A histidine, whose ring can both hydrogen-bond and pack against other side chains, stood out on a largely helical patch of the target, a TetR family transcriptional regulator from Desulfuromonadaceae. The binder was a 65-residue minibinder that faced this patch with two helices and their connecting loop. Every structure here was predicted, and every verdict on binding was computed from those structures rather than measured.

Target sequence: MVQVLKDHVKQQISKVAEQLFARVGYQKATMGMIAEEAGVATGTIYKYYTNKQALFESIITEAFVAEFKQLTHKRVASLIDPSRAKESVSIDSGAAGQLLRFWIDNRLKVIILLARAEGSRYASFEHDYIQAMTQQALVHLPLTHPNFNDSKIFRFVFNARLVDTVKGIVSILETFDQKQDIRDAFALGWTYHFAGISAVIANCSQGGKQ

Starting binder: SSSSSSAKAKALNSLKKILRKMADFLLSKYWEAGSDSEEAKEIMKMLKKIKKIDKKADEELKKLE

Backbone model:
């Protein structure tokens, strides 16, 4: 009985904190704001969480961050491997489907990690995420496209498109909260980004001339 | 002869498959380490070596065309 009530209060605090972090960001959110929105005294929060950092890390866990990285690694690998071209056509299956389902199931946590983590342990995550995708592509493209010309101009353009893609992820998840709307937005946005990135890679795989 | 060239091409393609598997493993570790860590820098040095070996394998395969 007491344990059930404590679990409910802790879950309510966590739910409210997640919503607040997604709305205003880690840096601006305070324990007092969380308490007010959860309908509890601020002292009650400190019964469950030592400080804002502890509460944030109970929501944005190492396991969550690791899974996000792993799913993205698999997704990027599927995009640049010719033997997996069929998987890259559908947003609903394979690595694409796994990543999309992860974003839908963890909508607020993804927004927080990619755009609302300033001041937290994960303040550099967006930068690291974009750099890891860029480096993975730069390693794989010469292995799968023998004529690929890795230039500083290609690196700049490709990185800029990944920045736009990450901003697009956040924008979709902030704009829609219904599962089907999110899915439809990613499917349509993916069509656009895939066509553009594929054309840039093809252009730079013609022996360095265009 | 074509038999010797075929065996060489087969060996080079097998090497490239191994290099791709090694690169994929190292990239999974790069993702775990974060882009600015000392571990990530060491992983990038290893990936550069793999890239050089792969480029030489491609050059050798072109000679066998």
């Amino acid at each position: 009985m007491v344990q059930v009530l404590k679990d409910h209060v802790k879950q309510q605090i966590s739910k409210v904190a997640e919503q607040l972090f997604a709305r205003v960001g880690y840096q601006k959110a305070t324990m007092g704001m969380i308490a007010e929105e959860a309908g509890v005294a601020t002292g009650t929060i400190y019964k469950y969480y030592t400080n804002k950092q502890a509460l944030f890390e109970s929501i944005i866990t190492e396991a969550f961050v690791a899974e996000f990285k792993q799913l993205t690694h698999k997704r990027v690998a599927s995009l640049i491997d010719p033997s997996r071209a069929k998987e890259s056509v559908s947003i609903d299956s394979g690595a694409a489907g796994q990543l999309l389902r992860f974003w839908i199931d963890n909508r607020l946590k993804v927004i927080i990690l990619l755009a609302r983590a300033e001041g937290s342990r994960y303040a550099s995550f967006e930068h690291d995420y974009i750099q890891a995708m860029t480096q993975q592509a730069l390693v794989h493209l010469p292995l799968t496209h023998p004529n690929f010309n890795d230039s500083k101009i290609f690196r700049f353009v490709f990185n800029a498109r990944l920045v736009d893609t990450v901003k697009g992820i956040v924008s979709i998840l902030e704009t829609f909260d219904q599962k089907q709307d999110i899915r439809d937005a990613f499917a349509l946005g993916w069509t656009y980004h895939f066509a553009g990135i594929s054309a840039v890679i093809a252009n730079c795989s013609q022996g360095g001339k265009q | 002869s074509s038999s010797s060239s075929s065996a060489k091409a087969k060996a080079l393609n097998s090497l490239k498959k191994i290099l791709r598997k090694m690169a994929d493993f190292l990239l999974s570790k790069y993702w775990e380490a974060g882009s600015d860590s000392e571990e990530a820098k060491e992983i990038m040095k290893m990936l550069k070596k793999i890239k050089k070996i792969d480029k030489k394998a491609d050059e050798e395969l072109k000679k066998l065309e």

The histidine was H73. Residues numbered up to 65 below are the binder's, and all higher numbers are the target's. The binder's first helix ran past target H73, A132, Q136 and L143, its loop lay by D128, and its second helix met Q135, V139 and L143. Each step was made on the current lead, initially this starting design.

The first step changed the loop, with S to R at position 35 and D to E at position 36. S35 had hydrogen-bonded to target D128 and rested on Q131, while D36 sat near the like charge of D128. The computed result was essentially unaltered binding, and the lead stayed. R35 formed a salt bridge with D128 and packed on H127, D128 and Q131, while E36 made no lasting contact. Exposed charge pairs often gain little over contact with water, which may explain the tie.

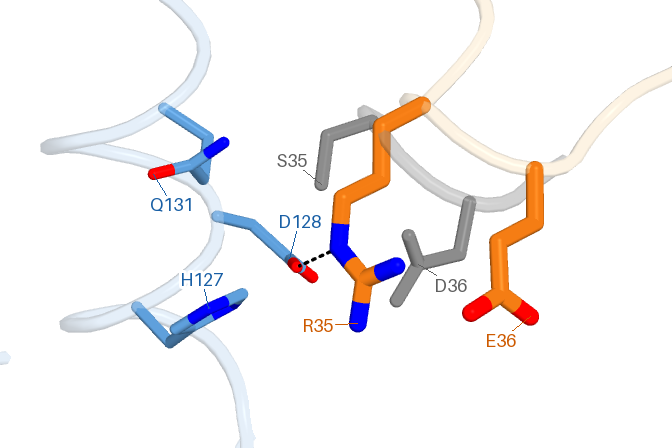
S to R at position 35 and D to E at position 36 near H127, D128 and Q131, with old side chains gray, new ones orange and target residues blue. Each close-up shows one of several predicted models, with close polar atoms joined by dashes; the text goes by what most predictions agree on, which may be fewer bonds.

The next step combined L to Y at position 27 with M to Q at position 44. L27, in the first helix, had packed on target Q136 and V139, and M44, in the second, on Q135. With this pair, predicted binding came out far weaker than for the current lead. The binder could not be placed reliably. A bulky ring or the loss of a nonpolar side chain could each have been responsible.

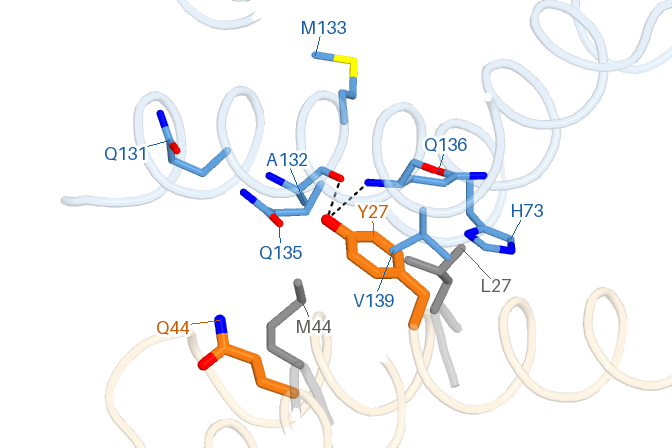
L to Y at position 27 and M to Q at position 44, with target Q135, Q136 and V139.

R to V at position 20 followed, in the first helix. R20 had lain against target L143 and hydrogen-bonded to its backbone. The binder with valine was predicted to outbind the current lead and replaced it. V20 kept the packing without the hydrogen bond, and the backbone of D24 gained a bond to H73. M44 left Q135, and K51 lost a salt bridge with target D150. A nonpolar side chain probably suited the leucine better than a charged one.

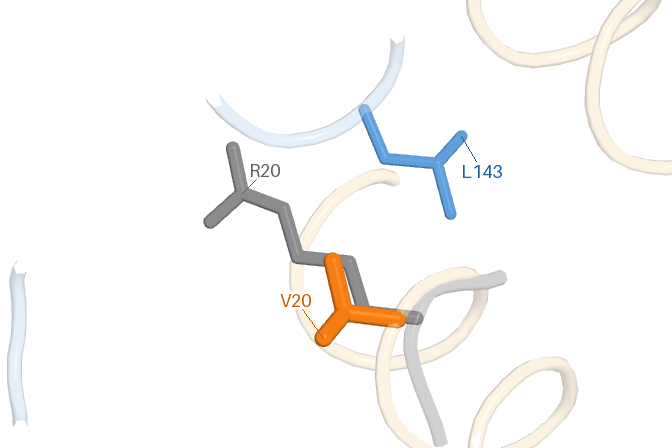
R to V at position 20 beside target L143.

One turn along, D to S at position 24 replaced an aspartate bonded to target H73 through both side chain and backbone. The serine form was modelled to grip the target far less tightly and was dropped. S24 only grazed H140, suggesting that serine could not stand in for the carboxylate as a partner for H73.

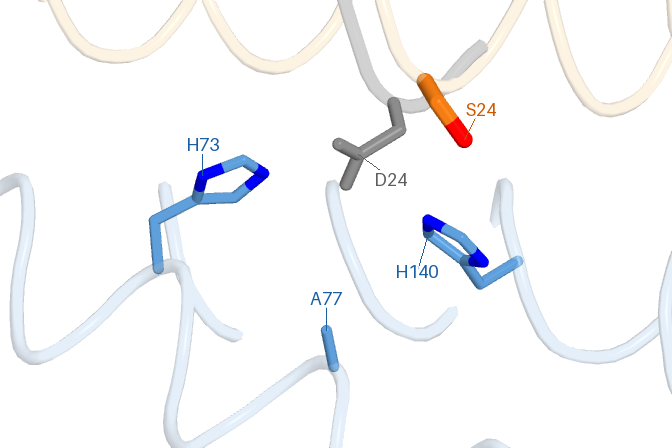
D to S at position 24, with target H73, A77 and H140.

Y to K at position 30 then came with L to F at position 47. Y30, in the first helix, had covered target A132 and Q135, and L47, in the second, had touched V139. For this variant, predicted binding deteriorated sharply, and no dependable arrangement of the complex emerged. Losing the flat ring over A132 or crowding V139 might explain it, but the effects were not separated.

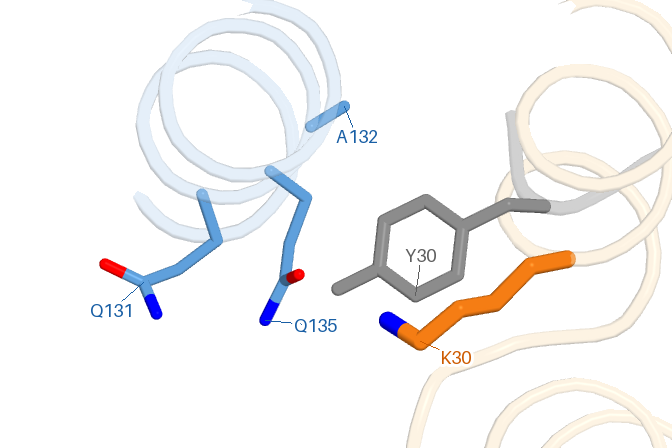
Y to K at position 30, with target Q131, A132 and Q135.

K to Q at position 62 altered a residue near the end of the second helix that had no persistent target contact. Binding was computed to be about the same, so the lead was retained. Q62 also stayed clear of the target. The backbone bond from D24 to H73 disappeared, which suggested that this particular bond was dispensable.

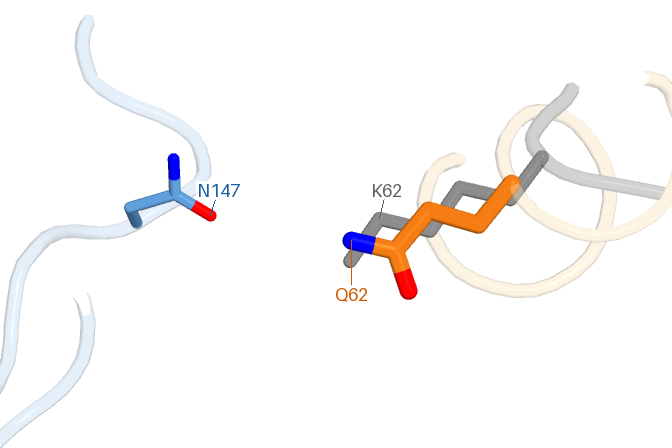
K to Q at position 62, with target N147.

Also in the second helix, D to Q at position 54 replaced a residue that leaned on target L143. With glutamine, modelled binding came out much weaker than for the current lead. Q54 still touched L143, so the local contacts did not explain the drop. Elsewhere, the D24 side chain traded its bond to H73 for one to H140, a possible sign that the binder had shifted.

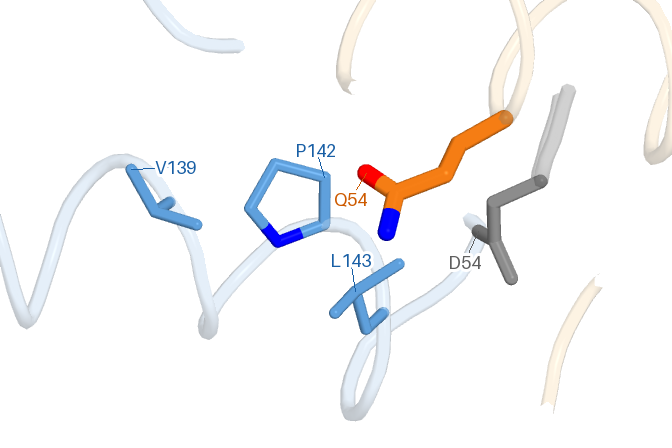
D to Q at position 54, with target V139, P142 and L143.

K to W at position 51 enlarged a second-helix residue that had only brushed target L138, V139 and L143. The binder with tryptophan was predicted to underperform the current lead. W51 packed on P142, but V20 lost its contact with L143. The large ring may have nudged the binder away from that leucine.

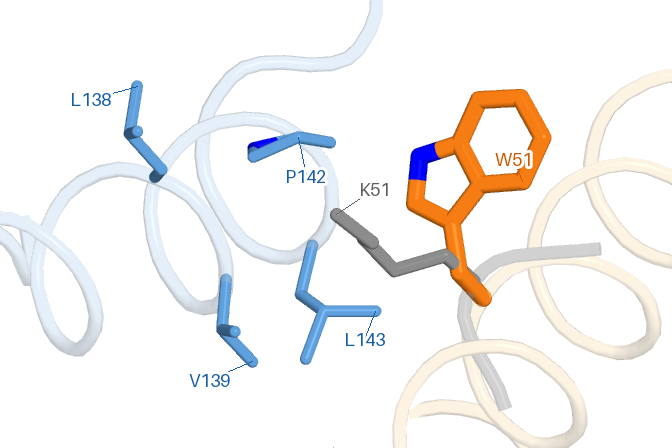
K to W at position 51, with target L138, V139, P142 and L143.

Another step joined D to T at position 24 with D to L at position 58. D24 had been bonded to target H73, and D58, late in the second helix, had hardly reached P146. This form was expected to grip less tightly and was set aside. L58 packed on P146, while T24 kept only the backbone bond to H73. The missing side-chain bond was a plausible cause, although the leucine's share was unknown.

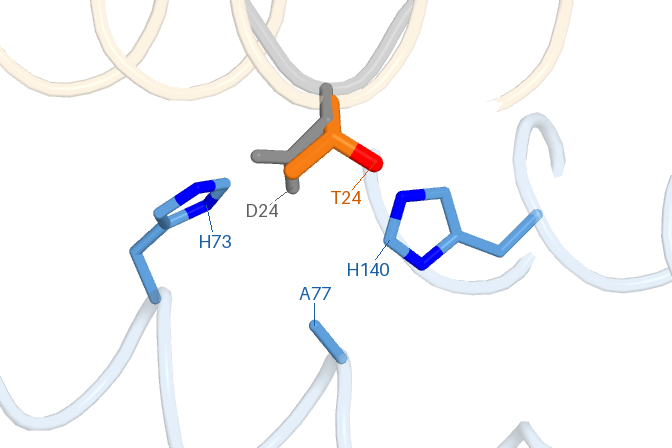
D to T at position 24, with target H73, A77 and H140.

W to L at position 31 changed a first-helix residue nestled among target K69, T72, H73, Y129, A132 and M133. W31 had also hydrogen-bonded to Q136 and, through its backbone, to K69. For the leucine variant, predicted binding deteriorated greatly, with no trustworthy placement on the target. Leucine was nonpolar but probably too small for this pocket, and its side chain could not donate a hydrogen bond.

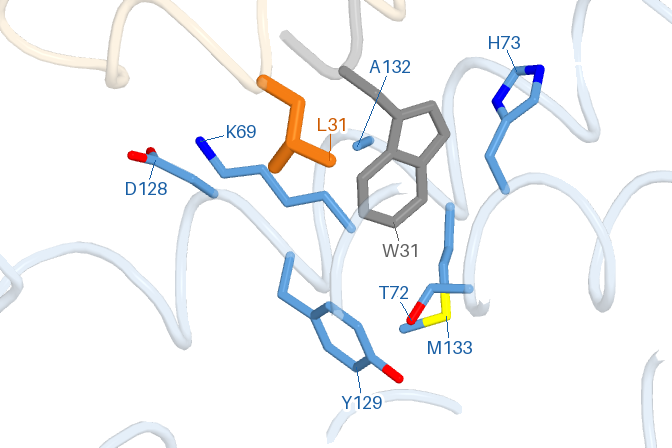
W to L at position 31, with target K69, T72, H73, Y129, A132 and M133.

D to F at position 54 put a ring where the aspartate had touched target L143. Computed binding was roughly unaltered, and the lead stood. F54 packed on L143, and M44 regained Q135. Because phenylalanine was tolerated, loss of the negative charge alone could not account for the glutamine result.

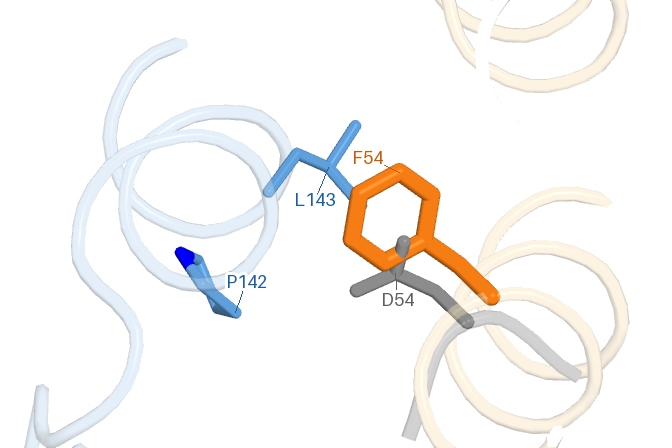
D to F at position 54, with target P142 and L143.

The first helix then took D to F at position 24 and L to F at position 27. In the current lead, D24 bonded to target H73, and L27 lay on Q136, V139 and H140. With both rings, predicted binding came out weaker. F24 kept the backbone bond and packed on H73 and A77, while F27 added Q135 to the leucine's partners. K51 settled on V139, but Y30 lost Q135. The extra packing apparently did not repay the lost carboxylate bond or the displaced tyrosine contact.

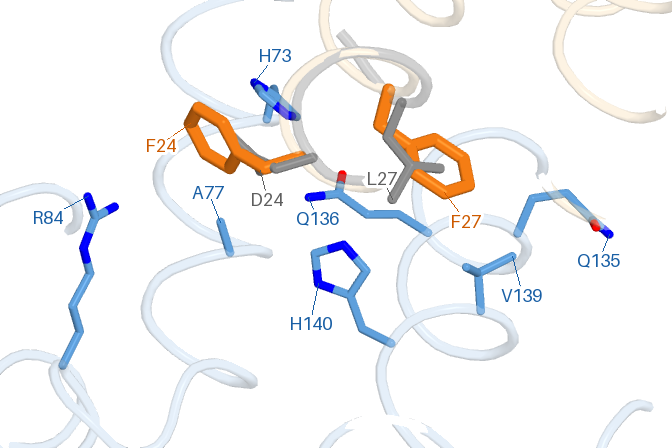
D to F at position 24 and L to F at position 27, with target H73, A77, Q135, Q136, V139 and H140.

W to Q at position 31 put an amide in place of the ring that sat between target H73, Y129 and M133 and bonded to Q136. The binder with glutamine was modelled to underperform the current lead by a wide margin, and its position on the target was uncertain. Together with the leucine result, this implied that neither hydrogen bonding nor nonpolar character sufficed without the broad ring.

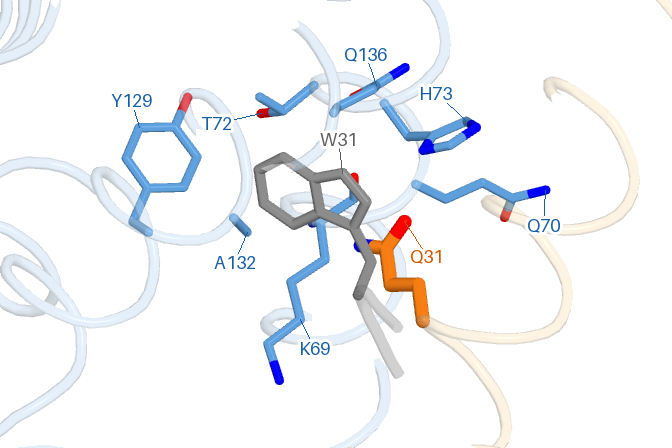
W to Q at position 31, with target K69, T72, H73, Y129, A132 and Q136.

Back in the loop, S to P at position 35 replaced the serine that hydrogen-bonded to target D128. The proline form was predicted to grip the target more tightly and became the current lead. P35 packed on D128 and Q131, and I50 in the second helix came to rest on L143. Proline restricts the backbone, so it may have held the loop in a useful shape, something neither serine nor arginine would enforce.

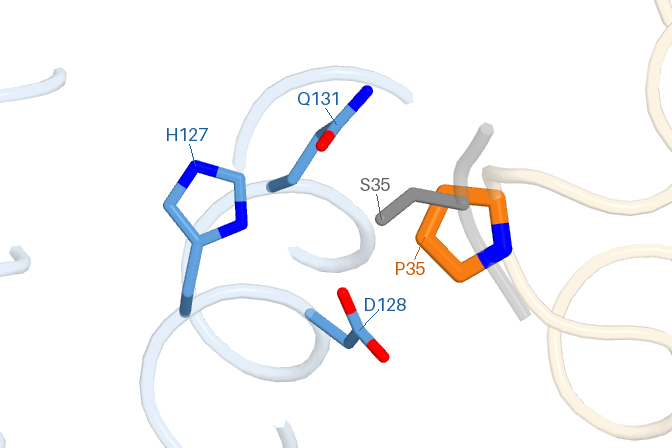
S to P at position 35, with target H127, D128 and Q131.

L to M at position 27 was next paired with L to A at position 47. Both leucines had touched target V139, and L27 had also touched Q136. For this variant, predicted binding improved, and both substitutions were carried forward. M27 spanned Q135, Q136 and V139, and A47 still met V139. Binder S28 gained contact with H73, and M44 with V139. A flexible chain beside a smaller neighbour may have let the helices seat more closely, though neither substitution was tested alone.

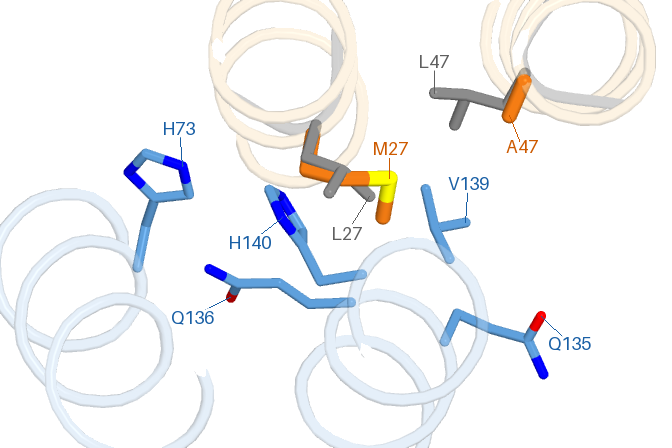
L to M at position 27 and L to A at position 47, with target H73, Q135, Q136, V139 and H140.

M to Q at position 27 then accompanied K to V at position 51. M27 had packed on target Q135, Q136 and V139, while K51 had skimmed L138, V139, P142 and L143. The computed outcome was weaker binding, and the pair was discarded. Q27 exchanged Q135 for H140, and V51 packed on P142. A polar amide may have suited V139 less well than methionine, but the change at position 51 could also have contributed.

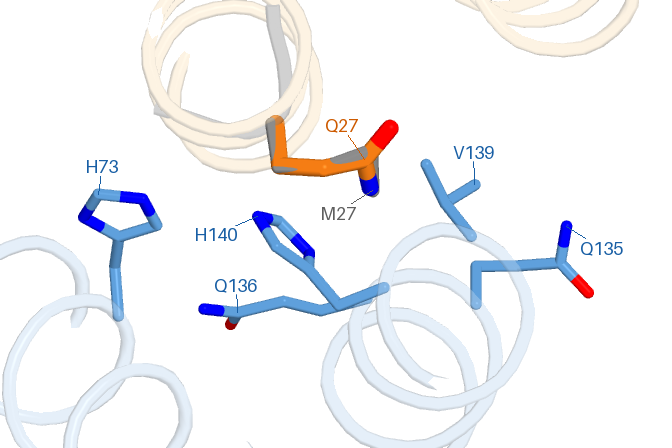
M to Q at position 27, with target Q135, Q136, V139 and H140.

Y to D at position 30 replaced the ring lying over target A132 and Q135. With aspartate, predicted binding came out far weaker than for the current lead, and no convincing complex was obtained. A short, charged side chain presumably could not cover the alanine as the ring had, a reading consistent with the earlier variant carrying lysine here.

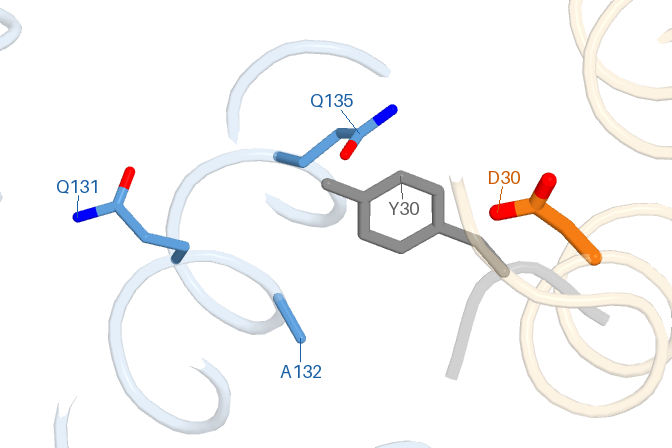
Y to D at position 30, with target Q131, A132 and Q135.

V to F at position 20 enlarged the residue packed on target L143. The binder with phenylalanine was predicted to roughly match the current lead, so valine stayed. F20 reached D81, H140 and T144 as well as L143. Nonpolar contact with the leucine seemed to be enough, with the wider reach adding no net benefit.

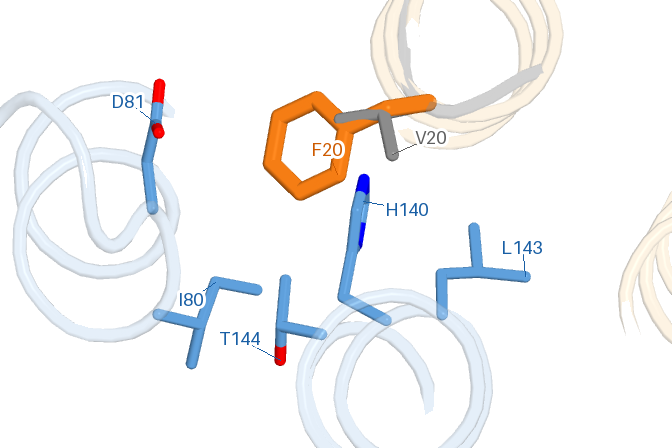
V to F at position 20, with target D81, H140, L143 and T144.

The best design overall carried R to V at position 20, L to M at position 27, S to P at position 35 and L to A at position 47. Its interface was confidently modelled, and it was predicted to bind far better than the starting design.

Final binder: SSSSSSAKAKALNSLKKILVKMADFLMSKYWEAGPDSEEAKEIMKMAKKIKKIDKKADEELKKLE

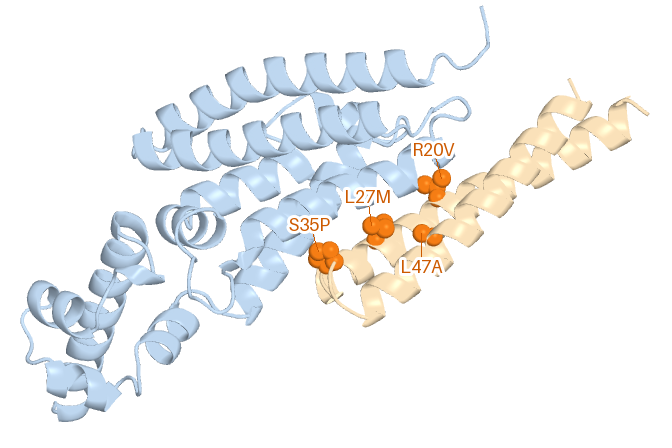
The whole final complex, with the target pale blue, the binder pale orange and the side chains that differ from the start as orange spheres.

The predictions favored an interface carried by the binder's first helix: tryptophan at position 31 in the pocket around target H73, Y129 and M133, tyrosine at 30 over A132 and Q135, and aspartate at 24 bonded to H73. Around that core, they favored a nonpolar residue at 20 against L143, proline at 35 by D128, and methionine at 27 together with alanine at 47 against V139. Position 54 accepted aspartate or phenylalanine on L143, and position 62 seemed to matter little.

They disfavored smaller residues at 31, charged residues at 30, loss of the carboxylate at 24, glutamine at 54 and tryptophan at 51. Aromatic rings at 27 or 47 also fared poorly, though only in paired substitutions. Added salt bridges or broader packing did not by themselves bring tighter predicted binding, and the gains came from modest changes that left D24, Y30 and W31 in place.